# Design review: a minibinder for DNA protection during starvation protein

The target is DNA protection during starvation protein.

Target sequence: MALNHTRNTLGEKIRIESVNQLNRGLINGIDVQRQAKQAHWNVHGPGFIELHLLFDEVYNAAIEWADLCAERLVALGGVADGRVQTVAQKTELPTYKNEFKRGLDHAAALAEALAAYGEIIRGLIDASAEIGDATTSDVFTEISRGVDDHLWKVEAHLRGE

Starting binder sequence: DRERNARRLARIIASKDYRGAADELLDIYERSDDAENRANAAFLLAMGDRRRYVEGVREYQRYRRQWLRENGIDPDEEFRPR

This is the structural model for those sequences.
């Protein structure tokens, strides 16, 4: 992989690996973003306005998580690849099943996607720290806090009773 | 006025600034005599303040359970975990 020229003093081999890790975070972040909007569109029915609003909040948060990944990797000399064709080929998240019949089934599906994304992001915190890119590890840590918070909110609806 | 408070809630939802609207939401919650407006206000307060989140969810779910019963829908089937 060739990086764009930069005066960034982080070593080139480290920047190449960080770019790869960040693009992995970008790809899966775009998928969780799309799954949240998919849930938002399809949660219609009596008394589900709260899930409709929550799912759109998750969608907006996932926009920011993807943007953090993309902007960091570009700053390191990479070229961000968040195209829909790339996401469709490379996402690691479970497939959103377009057969759910209740709003809480949509919430459960989004919780699974958030949990899977959170696991990937936690692994990337460790991987980026190990290669010596503490700043990229900090970016993933910020995303991890956001993912855990939104998963908690979604799961609060599933724990009703 | 039920319609006035519903319009206030709709404006707040469109703004997506639940934290900034907390005083207005609390006013609606405390003064509205309409169950739907109170439940919506409670949940929007929760959206703006995570310390209120669980209680706001529970309050909205209580409203929805009551609404389902009044409309002949078994709320336990609607809320049963998969």
């Amino acid at each position: 992989m060739a990086l764009n020229h930069t005066r960034n003093t982080l070593g080139e081999k480290i920047r190449i690996e960080s770019v790869n890790q960040l693009n992995r975070g970008l790809i899966n972040g775009i998928d969780v973003q799309r799954q949240a909007k998919q849930a938002h569109w399809n949660v219609h029915g009596p008394g589900f306005i709260e899930l409709h609003l929550l799912f759109d909040e998750v969608y907006n948060a996932a926009i920011e998580w993807a943007d953090l990944c993309a902007e960091r990797l570009v700053a390191l000399g990479g070229v961000a690849d968040g195209r829909v064709q790339t996401v469709a080929q490379k996402t690691e998240l479970p497939t959103y099943k377009n057969e759910f019949k209740r709003g809480l089934d949509h919430a459960a599906a989004l919780a699974e996607a958030l949990a899977a994304y959170g696991e990937i992001i936690r692994g990337l915190i460790d991987a980026s720290a190990e290669i010596g890119d503490a700043t990229t590890s900090d970016v993933f840590t910020e995303i991890s806090r956001g993912v855990d918070d939104h998963l908690w909110k979604v799961e609060a609806h599933l724990r009703g009773e | 006025d039920r319609e006035r408070n519903a319009r206030r809630l709709a404006r707040i939802i469109a703004s997506k600034d639940y934290r900034g609207a907390a005083d207005e939401l609390l006013d609606i919650y405390e003064r509205s005599d309409d169950a739907e407006n109170r439940a919506n206000a409670a949940f929007l307060l929760a959206m703006g303040d995570r310390r209120r989140y669980v209680e706001g969810v529970r309050e909205y779910q209580r409203y929805r359970r009551q609404w389902l019963r009044e409309n002949g829908i078994d709320p336990d089937e609607e809320f049963r975990p998969r």

Every structure and effect described here comes from a computer prediction of the interface, and none is measured.

## 1. V57F

Val57, in binder helix 4, rests against the target's His157. Once V57F is introduced, the design is predicted to become a far weaker binder. No reliable bound arrangement emerges, perhaps because the space beside His157 is too small for a phenyl ring.

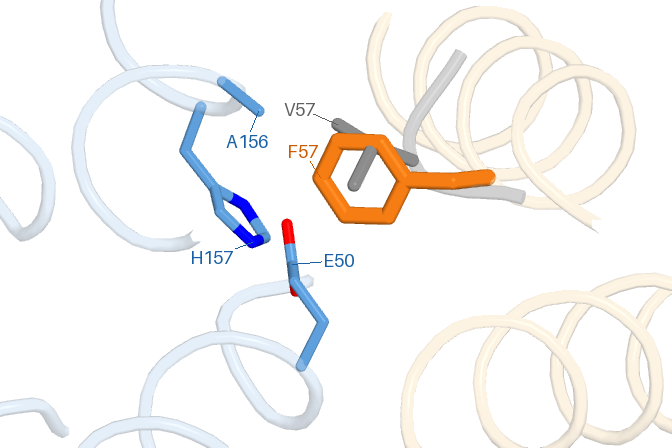
V57F is overlaid on the earlier design's pose, with the old side chain in gray, the new one in orange, and target Glu50, Ala156 and His157 in blue. Throughout, dashed lines are the polar contacts of just the one model drawn; the text counts only contacts that most of the models share.

## 2. Y53D, V57F and R64L

This variant combines V57F with substitutions elsewhere in helix 4. Binder Tyr53 lies against target Trp152, Lys153, Ala156 and His157, hydrogen bonding to the last. Binder Arg64 touches target Gly47 and Phe48 and hydrogen bonds to the Gly47 backbone.

If Y53D, V57F and R64L are engineered into the binder, the target is expected to find it a far looser partner. The binder cannot be placed with confidence. V57F does this alone, so the variant says little about the other two substitutions.

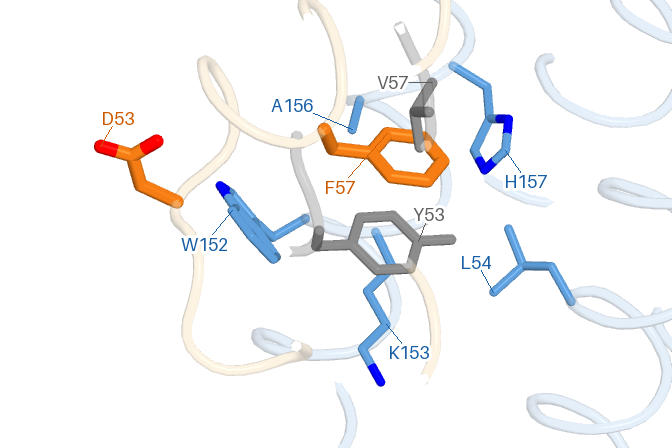
Y53D and V57F are overlaid on the earlier design's pose, near target Trp152, Lys153, Ala156 and His157.

## 3. M47W, Y60S and R80Y

Binder Met47, in helix 3, contacts target Leu53 and Glu57. Binder Tyr60, in helix 4, covers target Gly47, Ile49 and Glu50, while the backbone of binder loop residue Arg80 hydrogen bonds to target Arg102.

The model suggests that M47W, Y60S and R80Y together leave affinity lower than before. Trp47 adds contact with target Leu54, Ser60 only grazes Glu50, and Tyr80 trades the hydrogen bond for contact with target Leu104. The binder shifts, and its Arg64 loses the Gly47 hydrogen bond and its contact with target Phe48. Extra bulk at position 47 and a missing ring at 60 could both disturb the fit.

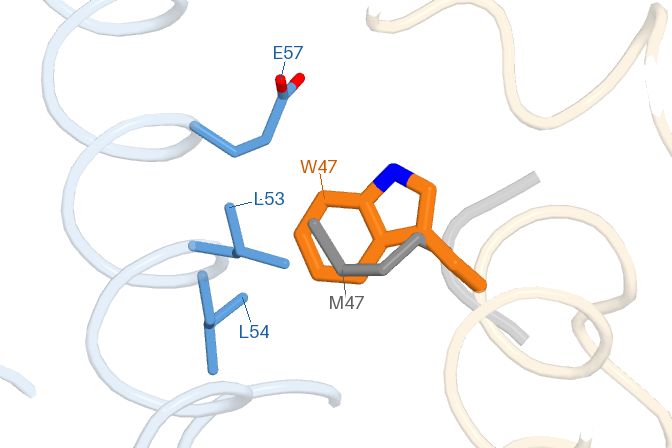
M47W is shown with target Leu53, Leu54 and Glu57.

## 4. R58M

Arg58, in binder helix 4, hydrogen bonds to the backbone of target Ala156. With R58M introduced, the design becomes a weaker binder in the prediction. Met58 makes no lasting target contact, and binder Glu78 loses touch with target Phe48. Methionine's side chain cannot donate a hydrogen bond, which may account for the loss.

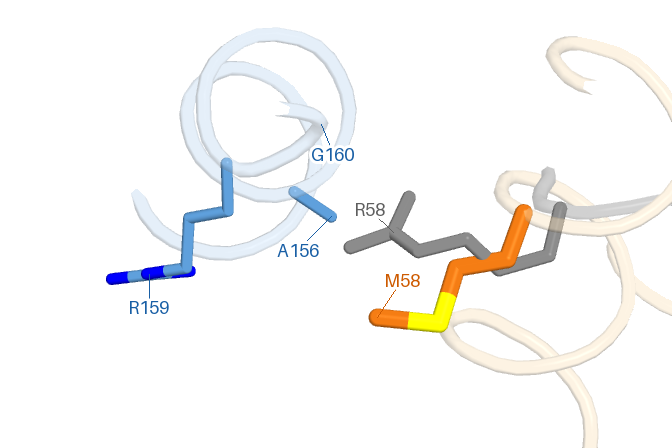
R58M is shown with target Ala156, Arg159 and Gly160.

## 5. Q61D

Binder Gln61, a turn further along helix 4, hydrogen bonds to the backbone of target His157. If Q61D is built in, the target is predicted to find the binder a looser partner. Asp61 does not consistently reach the target. Aspartate is shorter, negatively charged and lacks glutamine's amide donor, so it probably suits a backbone carbonyl poorly.

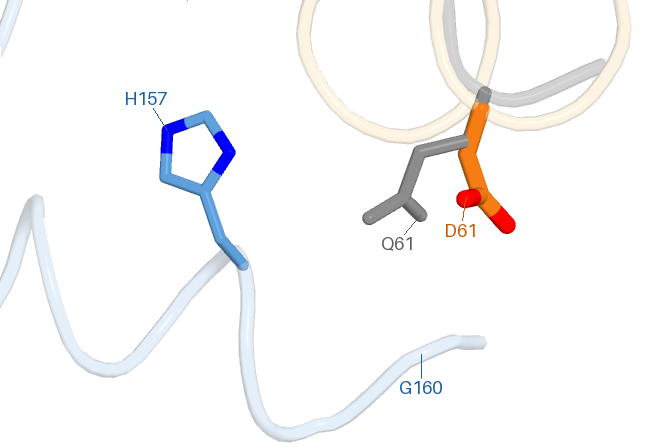
Q61D is shown with target His157 and Gly160.

## 6. E77D and E78Y

In binder helix 5, the backbone of Glu77 hydrogen bonds to target Arg102, and Glu78 touches target Phe48. The model suggests that E77D and E78Y leave affinity higher than before, and this variant replaces the starting design as the current lead.

Asp77 keeps the backbone bond, while Tyr78 adds its own to Arg102 and lies against that residue. Aromatic rings pair well with arginine, which makes Tyr78 a plausible contributor, although neither substitution is tested alone.

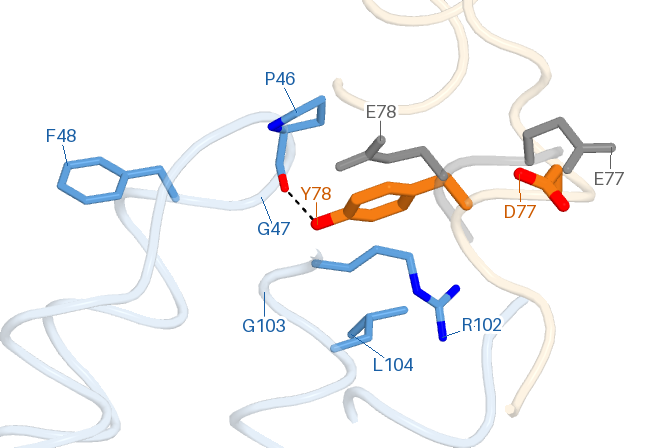
E78Y and E77D are shown with target residues including Phe48, Arg102 and Leu104.

## 7. M47R and R80Y

In the current lead, Met47 sits against target Leu53 and Glu57, and the Arg80 backbone bonds to target Arg102. Once M47R and R80Y are introduced, predicted binding becomes far weaker, with no dependable placement on the target. Arginine might pair with Glu57, but its charge may be costly beside the nonpolar Leu53. R80Y, also present in variant 3, could equally be responsible.

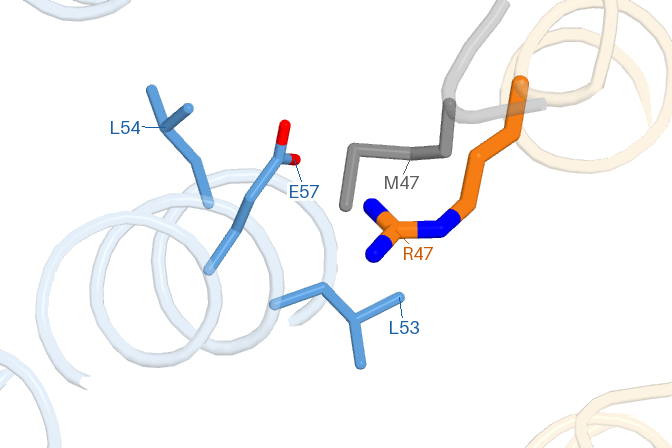
M47R is shown with target Leu53, Leu54 and Glu57.

## 8. L68M

Leu68, in binder helix 4, has no persistent contact with the target. If L68M is engineered in, the target is expected to find the binder a tighter partner, and the variant becomes the current lead.

Met68 also lacks a stable contact in this structure. Elsewhere, binder Arg58 gains contact with target Gly160, and binder Asp77 loses its bond to target Arg102. These contacts do not clearly explain the gain.

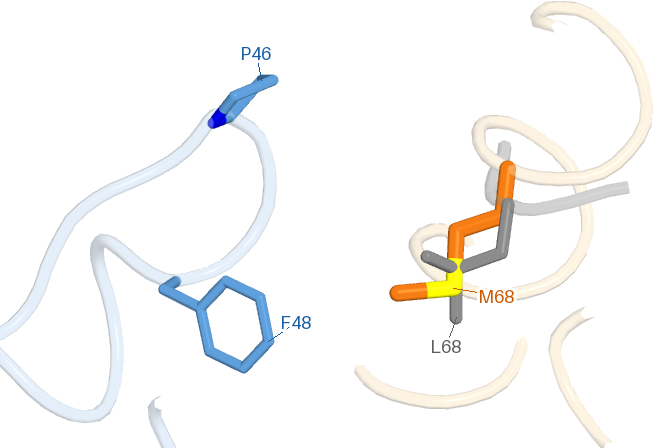
L68M is shown with target Pro46 and Phe48.

## 9. R50V and Q61A

Binder Arg50, in helix 4, forms a salt bridge with target Asp149 and leans on target Trp152. Binder Gln61 now touches target Gly160 and Glu161, hydrogen bonding to Glu161 and to the target's His157 backbone.

The model suggests that R50V with Q61A leaves affinity far lower than before. No trustworthy complex results. Short nonpolar side chains cannot supply the salt bridge or hydrogen bonds, a likely cause, though the share of each substitution is unknown.

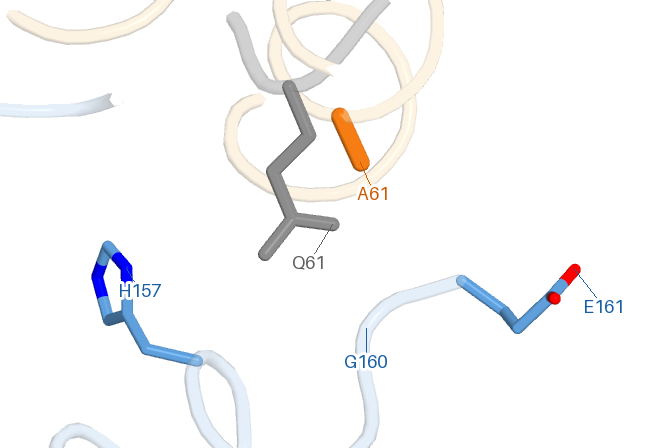
Q61A is shown with target His157, Gly160 and Glu161.

## 10. Y53Q

Binder Tyr53 spans target Trp152, Lys153, Ala156 and His157, with a hydrogen bond to the histidine. Once Y53Q is introduced, the design is computed to be a far weaker binder, and its position on the target becomes uncertain. Glutamine can still hydrogen bond, so the broad aromatic surface is probably what this target helix needs.

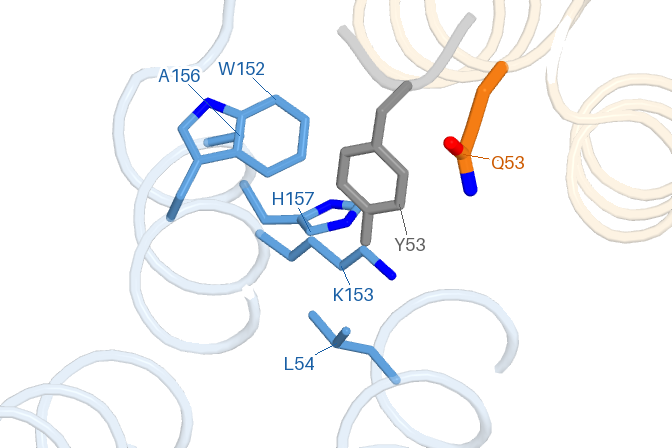
Y53Q is shown with target Leu54, Trp152, Lys153, Ala156 and His157.

## 11. V54A and R64L

Binder Val54, in helix 4, touches target Trp152. In the current lead, Arg64 forms salt bridges with target Glu50 and Glu161 as well as contacting target Gly47 and Phe48.

If V54A and R64L are both made, the target is predicted to find the binder a far looser partner. No convincing bound structure appears. Thinner packing on Trp152, the loss of arginine's polar contacts, or both could be the cause.

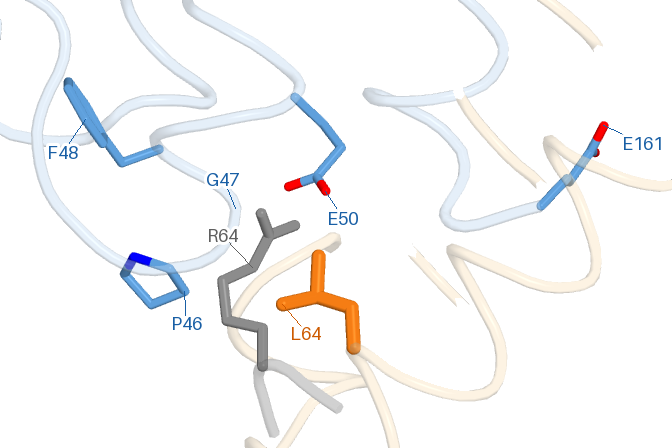
R64L is shown with target Pro46, Gly47, Phe48, Glu50 and Glu161.

## 12. E59Y and R64L

Here R64L is paired with E59Y, which replaces a helix 4 glutamate that has no regular target contact. The model suggests that the pair leaves affinity about where it was, and neither is carried forward.

Tyr59 does not engage the target either. Leu64 rests on target Pro46 and Gly47 without arginine's polar bonds, and binder Gln61 loses contact with target Gly160 and Glu161. Binder Tyr78 gains a hydrogen bond to the Pro46 backbone and contact with target Leu104, which may compensate.

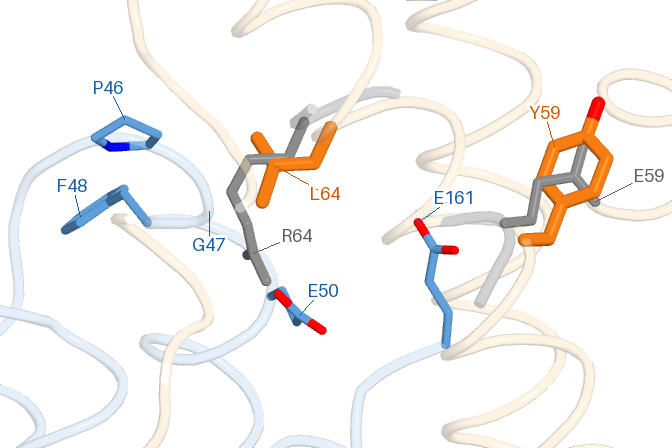
R64L and E59Y are shown with target Pro46, Gly47, Phe48, Glu50 and Glu161.

## 13. R64L

This variant changes only binder Arg64, which links target Gly47, Phe48, Glu50 and Glu161. Once R64L is introduced, predicted binding is neither appreciably tighter nor weaker, and the current lead keeps its arginine.

Leu64 again meets target Pro46 and Gly47, and binder Tyr78 makes the same new contacts, while binder Arg58 loses its bond to target Ala156. The salt bridges at position 64 appear dispensable here. The large loss in variant 11 therefore points to V54A, at least when Leu64 is present.

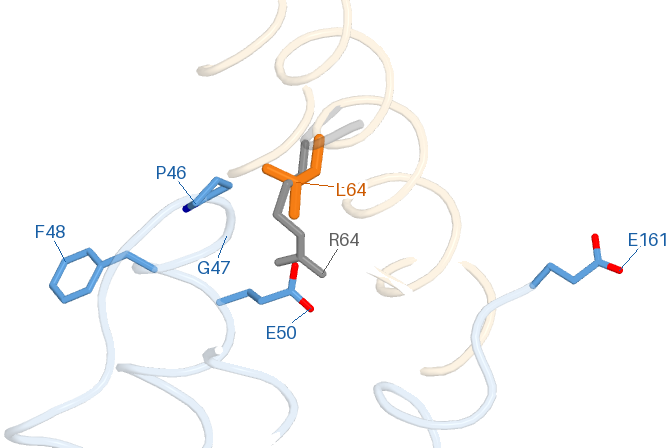
R64L is shown beside target Pro46, Gly47, Phe48, Glu50 and Glu161.

## 14. F43M and R50M

Binder Phe43, in helix 3, lies against target Glu50 and His157, while binder Arg50 engages target Asp149 and Trp152. If F43M and R50M are engineered in, the target is expected to find the binder a far looser partner.

The prediction gives no reliable docking. Methionine offers neither a flat ring nor a positive charge, and either loss could matter. Both variants that replace Arg50 fare very poorly, but neither isolates it.

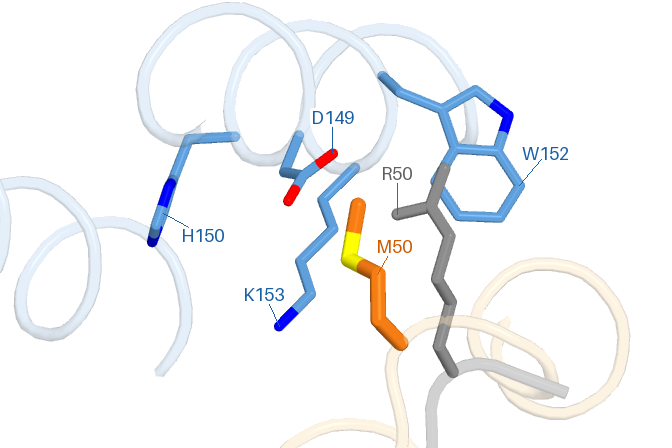
R50M is shown with target Asp149, His150, Trp152 and Lys153.

## 15. L26E, Y60H and R64L

Leu26, in binder helix 2, makes no sustained target contact. Binder Tyr60 covers target Gly47, Ile49 and Glu50, the same region that binder Arg64 engages. The model suggests that L26E, Y60H and R64L leave affinity roughly unchanged, so the current lead stands.

Glu26 stays off the interface, His60 touches and hydrogen bonds to Glu50, and Leu64 sits on target Pro46 and Gly47. A smaller polar ring seems acceptable at position 60, perhaps because the hydrogen bond offsets lost packing.

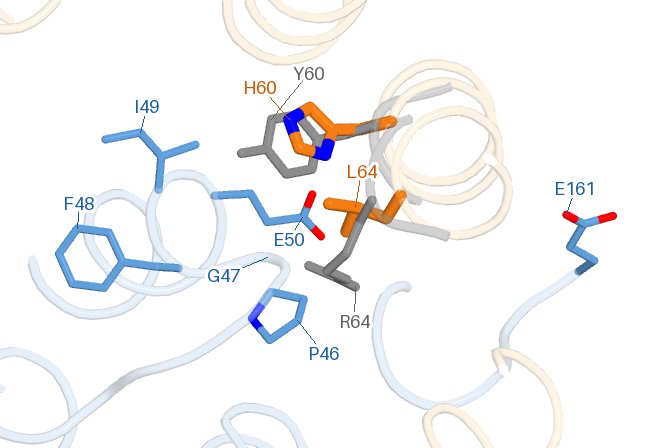
R64L and Y60H are shown with target residues including Pro46, Gly47, Ile49 and Glu50.

## 16. A21N, L26E and N40H

Binder Ala21, in a loop, and Leu26 have no steady hold on the target, while Asn40 in binder helix 3 just brushes target Ile49. Once A21N, L26E and N40H are introduced, the design is predicted to become a tighter binder. All three pass into the current lead.

Asn21 and Glu26 remain unengaged. His40 settles against Ile49 as binder Tyr60 gives up packing there, and binder Gln61 loses its hydrogen bond to target Glu161. The histidine ring may cover isoleucine better than a small amide does, but indirect effects of the other substitutions cannot be excluded.

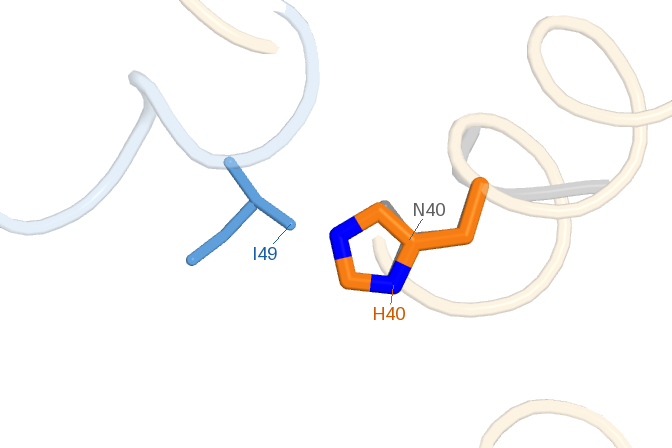
N40H is shown with target Ile49.

## 17. Y78W

Binder Tyr78 now contacts target Phe48 and Arg102, and its backbone hydrogen bonds to Arg102. If Y78W is built in, the target is predicted to find the binder a looser partner.

Trp78 lies against target Gly45, Pro46 and Phe48 and leaves Arg102, although binder Asp77 regains its bond there. Binder Met68, which touches Phe48 in the current lead, loses that contact. The larger ring probably cannot take tyrosine's position between the two target loops.

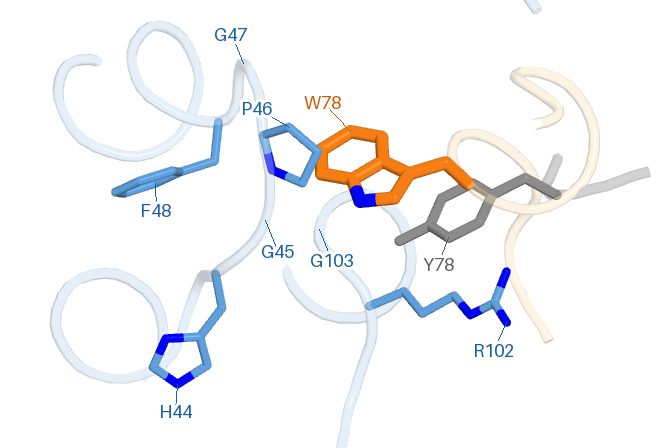
Y78W is shown with target residues including Gly45, Pro46, Phe48 and Arg102.

## 18. Q61R, R64L and Y78D

Binder Gln61 bonds to the target's His157 backbone and touches its Gly160 and Glu161. Binder Arg64 bridges target Glu50 and Glu161, and binder Tyr78 contacts target Phe48 and Arg102. The model suggests that Q61R, R64L and Y78D leave affinity far lower than before.

Arg61 and Asp78 only skim the target, Leu64 touches just target Gly47, and binder Met68 loses Phe48. Since R64L alone is tolerated in an earlier lead, losing the glutamine, the tyrosine or both is the likelier cause.

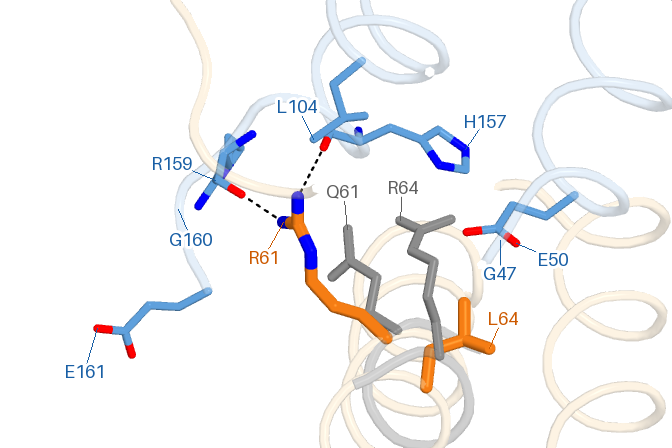
R64L and Q61R are shown with target residues including Gly47, Glu50, His157 and Glu161.

## What the predictions favor

The best design is variant 16, which carries A21N, L26E, N40H, L68M, E77D and E78Y. It is predicted to bind far better than the starting design, with a confidently modelled interface.

Final binder sequence: DRERNARRLARIIASKDYRGNADELEDIYERSDDAENRAHAAFLLAMGDRRRYVEGVREYQRYRRQWMRENGIDPDDYFRPR

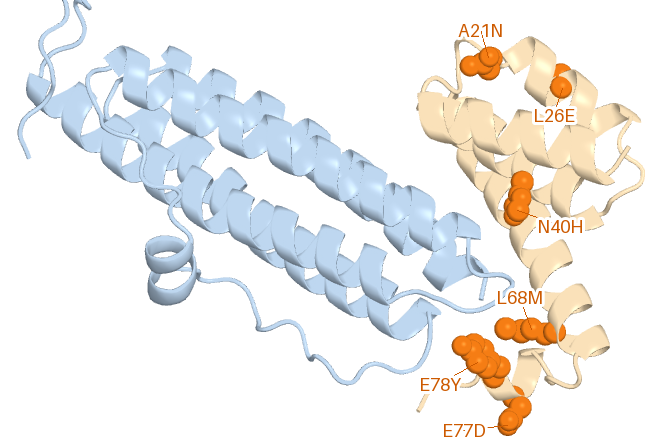
The final complex has the target in pale blue and the binder in pale orange, with orange spheres marking side chains that differ from the start.

The predictions favor a binder whose helix 4 fits closely along the target from Asp149 to Glu161. Single substitutions support an aromatic Tyr53 across target Trp152 and His157, a compact Val57 beside that histidine, and hydrogen bond donors at binder positions 58 and 61, although the Arg58 bond does not persist in the final structure. Combined substitutions suggest, less firmly, keeping binder Arg50 for target Asp149, binder Val54 for Trp152, and the nonpolar Phe43 and Met47 of binder helix 3.

At the target's loops, the favored binder has Tyr78 against target Phe48 and Arg102, and Met68, which reaches Phe48 in the final structure. Binder His40 against target Ile49 may also help. There is some latitude at binder positions 60 and 64, where histidine and leucine respectively are tolerated together.

The predictions argue against a bulky ring at binder position 57, losing the ring at 53, methionine at 58, aspartate at 61 and tryptophan at 78. Shrinking binder Val54 or removing the charge of binder Arg50 also looks risky.